Target, a GerMN domain-containing protein from Micrococcaceae: MDAENYGPAVYYVAIDDGGARGVRFGCNDSLVPVRGVAVPGDPLSVALGRLLETGMPVDSDAALYDALADSSLQYLSGYMSGSTAVVNLSGSLRPGGVCDIPRIQAQLTQTIVQASGASRAEIYVNGRTLTEALSVR

Starting design, a 71-residue minibinder: SLEEEEEELEEMKEWYKQLKENFKDFKEAFNRNGGIADPVQARILSESFEIFLIEYPLLLEEYREEVRRQQ

Here is the predicted structure of the unmutated complex.
């Protein structure tokens, strides 16, 4: 279930790292878990609260990149539909370039899946799927 | 601007190149493990292909529109 001494993993990006620090994805990046201290409460809410807050955590590795840094998203709700975590967000989504598209997708999806125990995530931003929200540039 | 669209196309070409390398890595691990794949790696790869296939046509159309505007 939950790690006894650590909170849920929140995922960030090591740009052009070739998988050296995590799962290789996107534009030759690594998807990197960062865990803080365990706190009471719903792990999904804790993880998204940390991921969506402005700036990276103080104790995170300085070499990590947050593709959500220019976005302003708020966690509205989440629930399980079978083995899928359905998550609703609101706000503005501002990828900095084309490679930020897979970065945002991976940061959100893996953070949600890890925190909820789901096998996949369905993510909505202002009522549209994350993919649609990323495509309305 | 046309310069902005050209930069985005180059980024998409680099993304595609890396997607091919990501799939190559997946294939090698899959074959090494007797046809058993890491479900996390498989999901991330699948979602990356899905997004790329949606985004590329949209970006290409934006580029074509910008070329037309400069004529």
């Amino acid at each position: 279930m939950d790690a006894e001494n650590y909170g849920p993993a929140v995922y960030y990006v090591a740009i052009d790292d070739g998988g050296a620090r995590g799962v290789r994805f996107g534009c030759n990046d690594s998807l990197v878990p960062v865990r803080g201290v365990a706190v009471p409460g719903d792990p999904l809410s804790v993880a998204l609260g940390r991921l969506l807050e402005t700036g990276m955590p103080v104790d995170s590795d300085a070499a990590l990149y947050d593709a959500l840094a220019d976005s302003s998203l708020q966690y509205l709700s989440g629930y399980m539909s079978g083995s899928t975590a359905v998550v609703n967000l609101s706000g503005s989504l501002r990828p900095g370039g084309v490679c930020d598209i897979p970065r945002i997708q991976a940061q959100l999806t893996q953070t949600i899946v890890q925190a909820s125990g789901a096998s996949r995530a369905e993510i909505y931003v202002n009522g549209r799927t994350l993919t649609e929200a990323l495509s309305v540039r | 601007s046309l310069e902005e669209e050209e930069e985005e196309l180059e980024e998409m070409k680099e993304w595609y190149k890396q997607l091919k390398e990501n799939f190559k890595d997946f294939k090698e691990a899959f074959n090494r493990n007797g046809g058993i794949a890491d479900p996390v790696q498989a999901r991330i790869l699948s979602e990356s292909f899905e997004i790329f296939l949606i985004e590329y046509p949209l970006l290409l159309e934006e580029y074509r529109e910008e070329v037309r505007r400069q004529q």

The binder lays two helices across the site. Helix 1 covers a nonpolar patch formed by target V98, I101 and P102, then runs past target C27, F25 and R24. Helix 2 stretches from target V23 and S119, across Q105, to the end of the target chain at T131, S135 and R137.

All structures and outcomes here come from prediction, and none has been measured. Each variant makes one mutation in the running best and is compared with it.

## Variant 1: I44T

Binder I44, on helix 2, rests against target V23 and F25. The prediction for I44T is that binding stays flat.

Threonine keeps the contact with target F25, while binder V40 takes over target V23. Such compensation may cover for the smaller side chain. The starting design remains the running best.

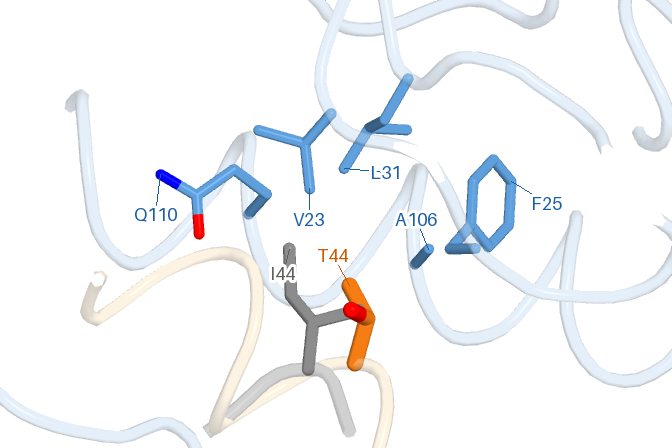
I44T, with the old side chain in gray, the new one in orange, and target V23, F25, L31, A106 and Q110 in blue. In every panel, a dashed line is a polar contact in that particular model; the discussion ignores those that don't recur across predictions.

## Variant 2: R43Q

Binder R43, on helix 2, hydrogen-bonds to the backbone of target S119. R43Q is predicted to strengthen binding.

Glutamine lies against target R120 and hydrogen-bonds to the backbone of target A121. Nearby, binder V40, I44 and S48 gain contacts with target V113, A106 and Q105, although some contacts elsewhere are lost. Removing a positive charge beside target R120 plausibly lets the helix settle better. R43Q is carried forward.

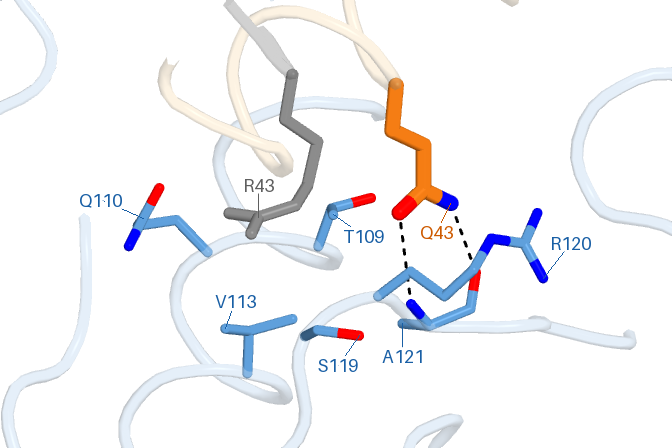
R43Q beside target S119, R120 and A121.

## Variant 3: E21A

Binder E21, on helix 1, only grazes target R24. The E21A variant is expected to keep the affinity of the running best.

Alanine is just as marginal a neighbour, which suggests that the negative charge contributes little here. The mutation is not kept.

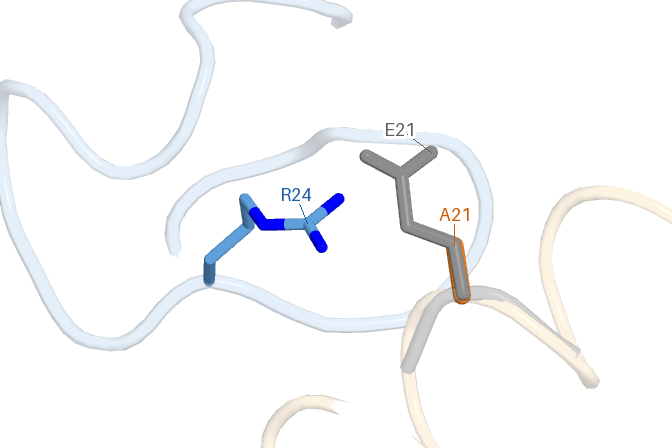
E21A near target R24.

## Variant 4: Q18N

Binder Q18, on helix 1, leans on target C27. With Q18N, the binder is predicted to hold the target just as strongly.

The shorter amide still reaches target C27. Target R24 trades a hydrogen bond from binder N22 for a salt bridge with binder E21, perhaps an even exchange. The running best retains Q18.

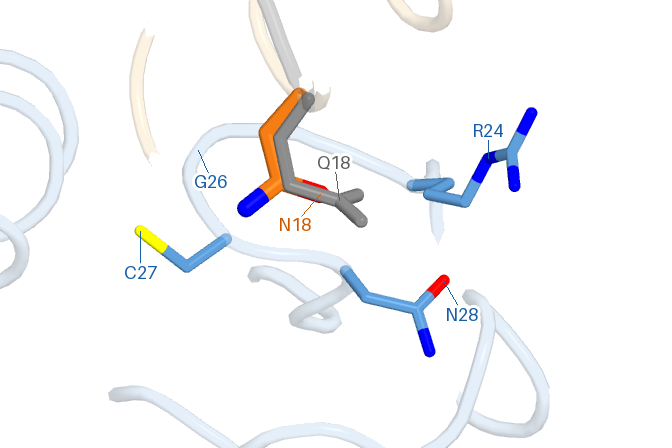
Q18N with target R24, G26, C27 and N28.

## Variant 5: E11D

In the running best, E11 on helix 1 lightly brushes target V98. For E11D, the computed call is no change in binding.

Aspartate sits more snugly on target V98, but binder E62 loses its salt bridge to target R137. The two effects may cancel, and the mutation is set aside.

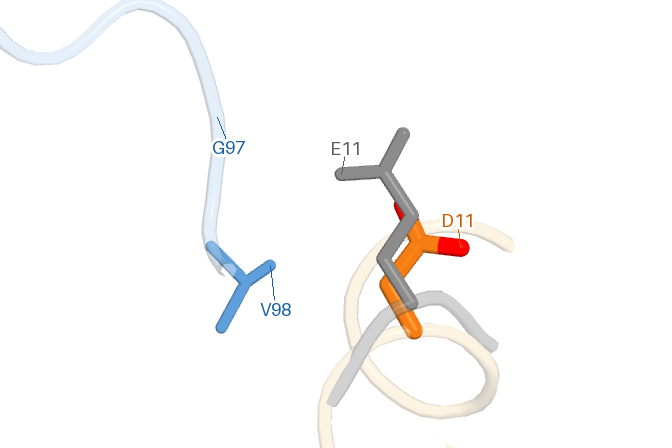
E11D next to target G97 and V98.

## Variant 6: E21Q

This mutation swaps the acid of binder E21, at the fringe of target R24, for an amide. E21Q leaves predicted binding unchanged.

Glutamine also makes only glancing contact. As with alanine, the charge appears dispensable, and the running best stands.

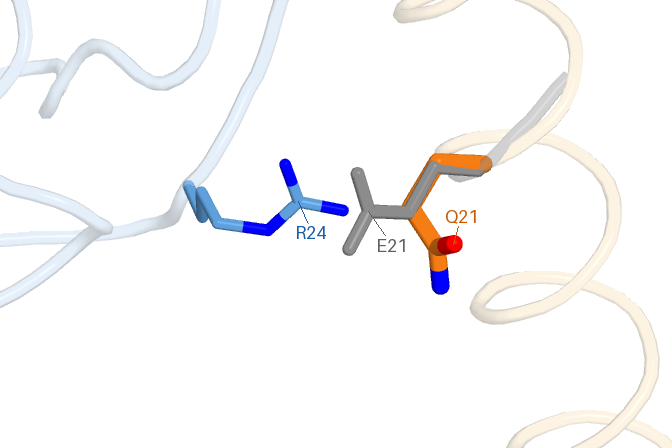
E21Q near target R24.

## Variant 7: E55F

Binder E55, on helix 2, touches target S135 and forms a salt bridge with target R137. The E55F variant is predicted to gain affinity.

Phenylalanine lies against both residues, and binder I44 adds a contact with target T109. An exposed salt bridge often yields little because both partners must shed water. An aromatic ring can instead cover an arginine's long side chain, which may be worth more here. E55F joins the running best.

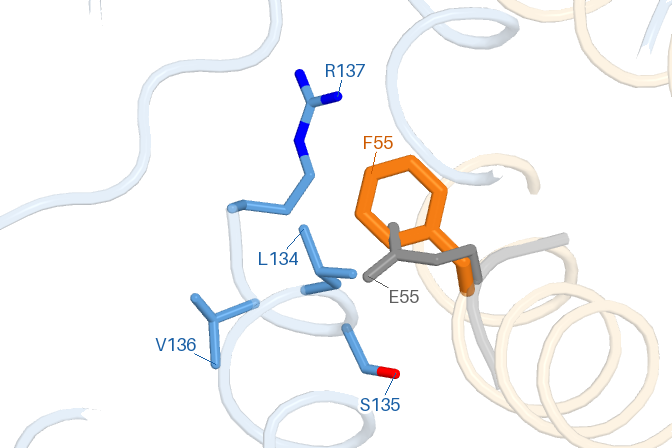
E55F alongside target L134, S135, V136 and R137.

## Variant 8: E5L

Binder E5, early in helix 1, has no consistent contact with the target. If the binder carries E5L, it is expected to bind more strongly.

Leucine only skims target R137, too little to explain the result. On helix 2, binder Q41 and E47 gain hydrogen bonds to target Q110 and Q105, so the effect may be indirect. E5L is kept.

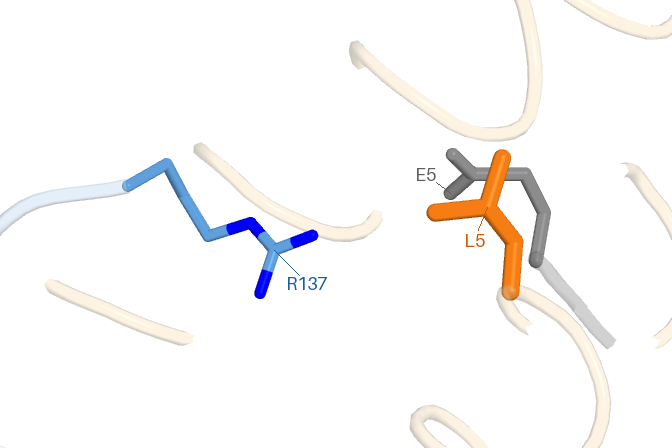
E5L near target R137.

## Variant 9: M12S

Binder M12, on helix 1, presses against target V98. The prediction for M12S is that binding goes up.

Serine hardly reaches that valine. However, binder E11 gains a hydrogen bond to the backbone of target C99, and binder F55 now meets target V98. A small residue may make room for these neighbours to close in. M12S is carried forward.

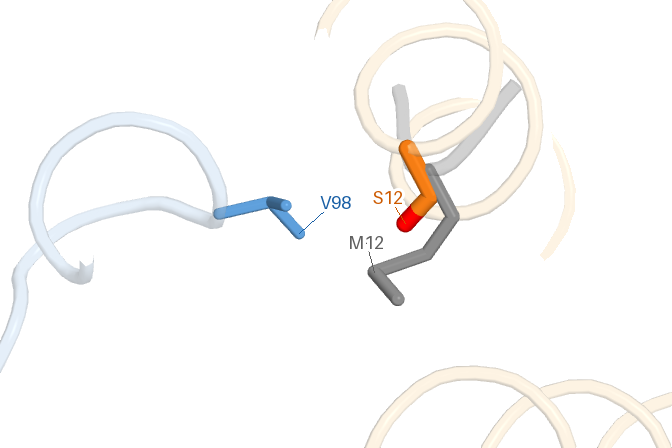
M12S beside target V98.

## Variant 10: Q43D

Binder Q43 contacts target R120 and hydrogen-bonds to the backbone of target A121. Q43D weakens modelled binding.

Aspartate keeps both interactions and even adds a salt bridge to target R120, so its own contacts do not explain the loss. Its shorter reach may shift helix 2: binder V40 moves from target Q110 to S119, and binder I44 leaves target A106. Neutral glutamine, favored over both arginine and aspartate, stays.

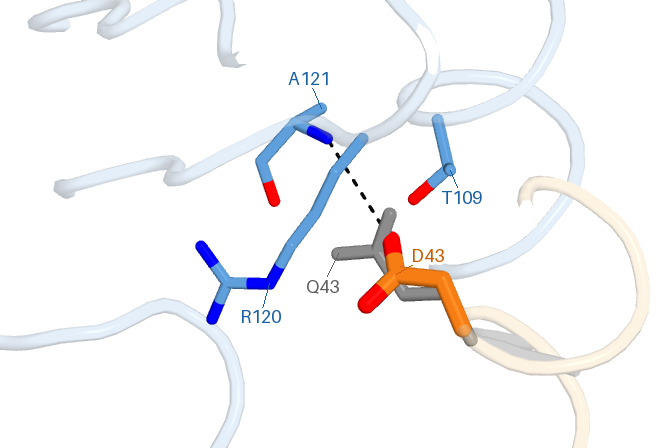
Q43D with target T109, R120 and A121.

## Variant 11: I54T

Binder I54, on helix 2, sits against target S135. The I54T variant is predicted to match the affinity of the running best.

Threonine has a similar branched shape and makes the same contact. A small polar partner like serine probably has little need of a larger hydrophobic group. The mutation is not adopted.

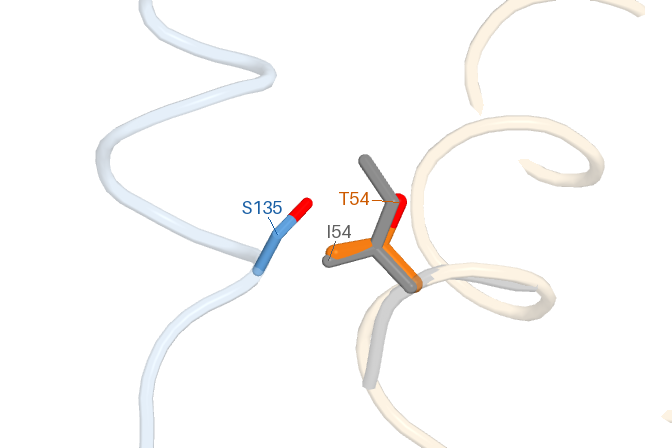
I54T next to target S135.

## Variant 12: S48N

Binder S48, on helix 2, hydrogen-bonds to target Q105. Given S48N, the binder is expected to bind about as strongly as before.

Asparagine preserves that bond and also touches target P102. The shared polar interaction may matter more than the extra reach. The running best retains S48.

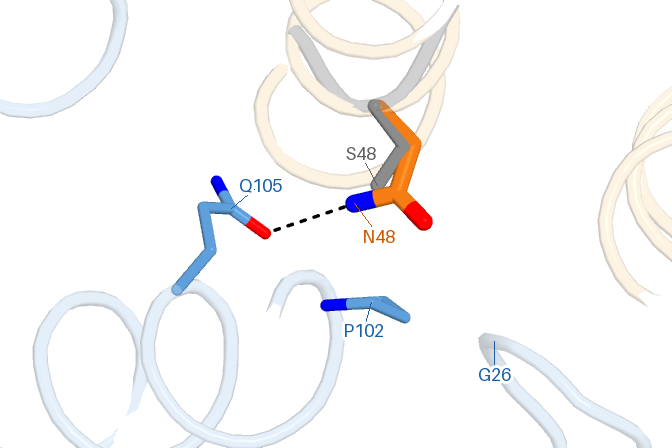
S48N among target G26, P102 and Q105.

## Variant 13: I51G

Binder I51, on helix 2, nestles among target Q105, T131 and L134. For I51G, computed binding is flat.

Those side-chain contacts vanish, as does the bond from binder S48 to target Q105. In their place, the binder backbone hydrogen-bonds from G51 to target S135 and from E47 to target Q105. A closer approach may offset the lost packing, even though glycine generally destabilizes helices. Isoleucine stays.

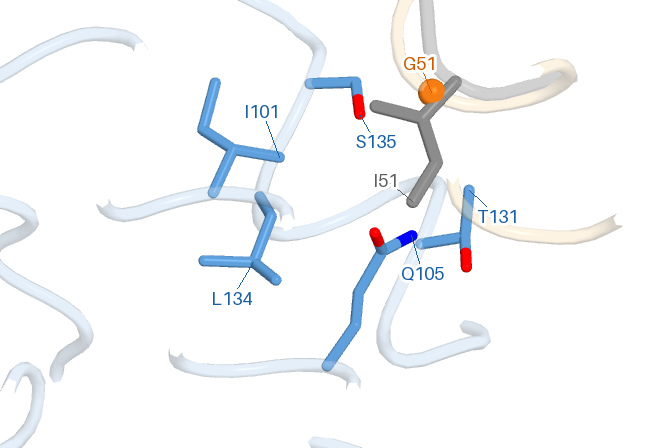
I51G with target I101, Q105, T131, L134 and S135.

## Variant 14: W15V

Binder W15, on helix 1, spans target C27, V98, I101 and P102. W15V is predicted to weaken binding.

Valine reaches only target C27 and V98, and binder E11 loses its hold on target C99. Binder I51 and F52 pick up target I101, apparently without making up the difference. The broad indole ring probably covers this nonpolar patch in a way valine cannot. Tryptophan is retained.

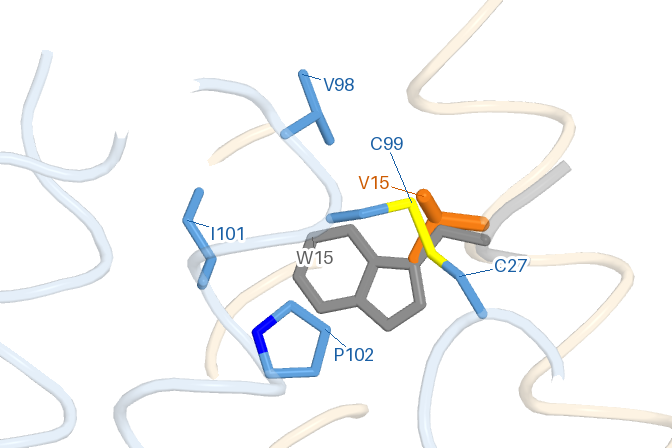
W15V facing target C27, V98, C99, I101 and P102.

## Variant 15: E21L

Binder E21, still at the edge of target R24, now becomes leucine. The E21L variant is expected to neither gain nor lose affinity.

The new hydrogen bond to target R24 comes from the binder backbone. Together with alanine and glutamine, this suggests that the side chain here matters little. The running best is unchanged.

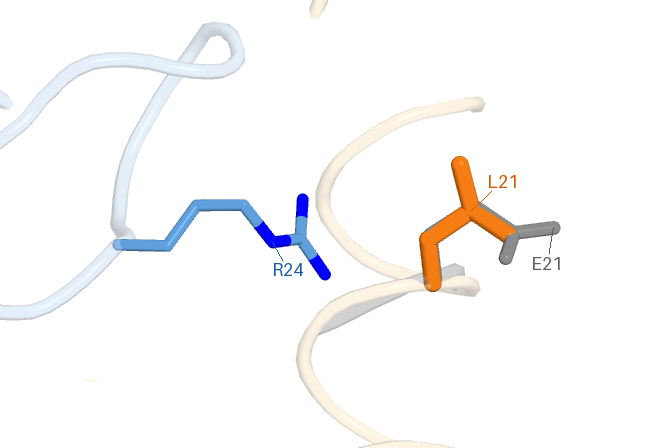
E21L near target R24.

## Variant 16: E8M

Binder E8, on helix 1, touches target V98 and forms a salt bridge with target R137. With E8M, the binder is predicted to bind just as strongly.

Methionine contacts both residues without the charge pair, while binder L59 loses touch with target R137. Nonpolar contact seems to substitute about evenly for the salt bridge. The mutation is not kept.

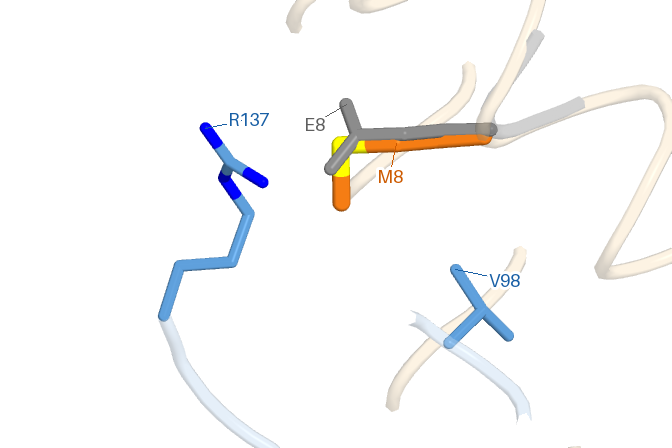
E8M with target V98 and R137.

## The overall best and what the target wants

The overall best carries E5L, M12S, R43Q and E55F. It is predicted to bind far better than the start, with a confidently modelled interface.

Final sequence: SLEELEEELEESKEWYKQLKENFKDFKEAFNRNGGIADPVQAQILSESFEIFLIFYPLLLEEYREEVRRQQ

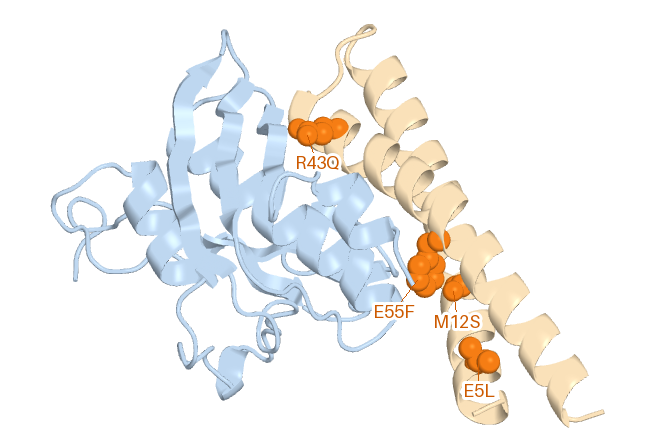
The final complex, with the target in pale blue, the binder in pale orange, and the side chains changed by E5L, M12S, R43Q and E55F as orange spheres.

On helix 1, the predictions favor a large aromatic residue, W15, over target V98, I101 and P102. They prefer a small serine at binder position 12, beside E11 and its hydrogen bonds to the backbone of target V98 and C99. Leucine is favored over glutamate at binder position 5, for unclear reasons. Binder Q18, N22 and D25 supply polar partners for target R24, though the last two are untested.

On helix 2, the predictions favor neutral glutamine at position 43, against target R120 and A121, and phenylalanine at position 55, against target V98, I101 and R137. Across the binder, positions 8, 11, 18, 21, 44, 48, 51 and 54 tolerate the single mutations tried, without predicted gain.

The predictions argue against shrinking binder W15 to valine, placing arginine or aspartate at position 43, or returning to methionine at 12 or glutamate at 55. At this site, they tend to reward a good fit more than an added salt bridge.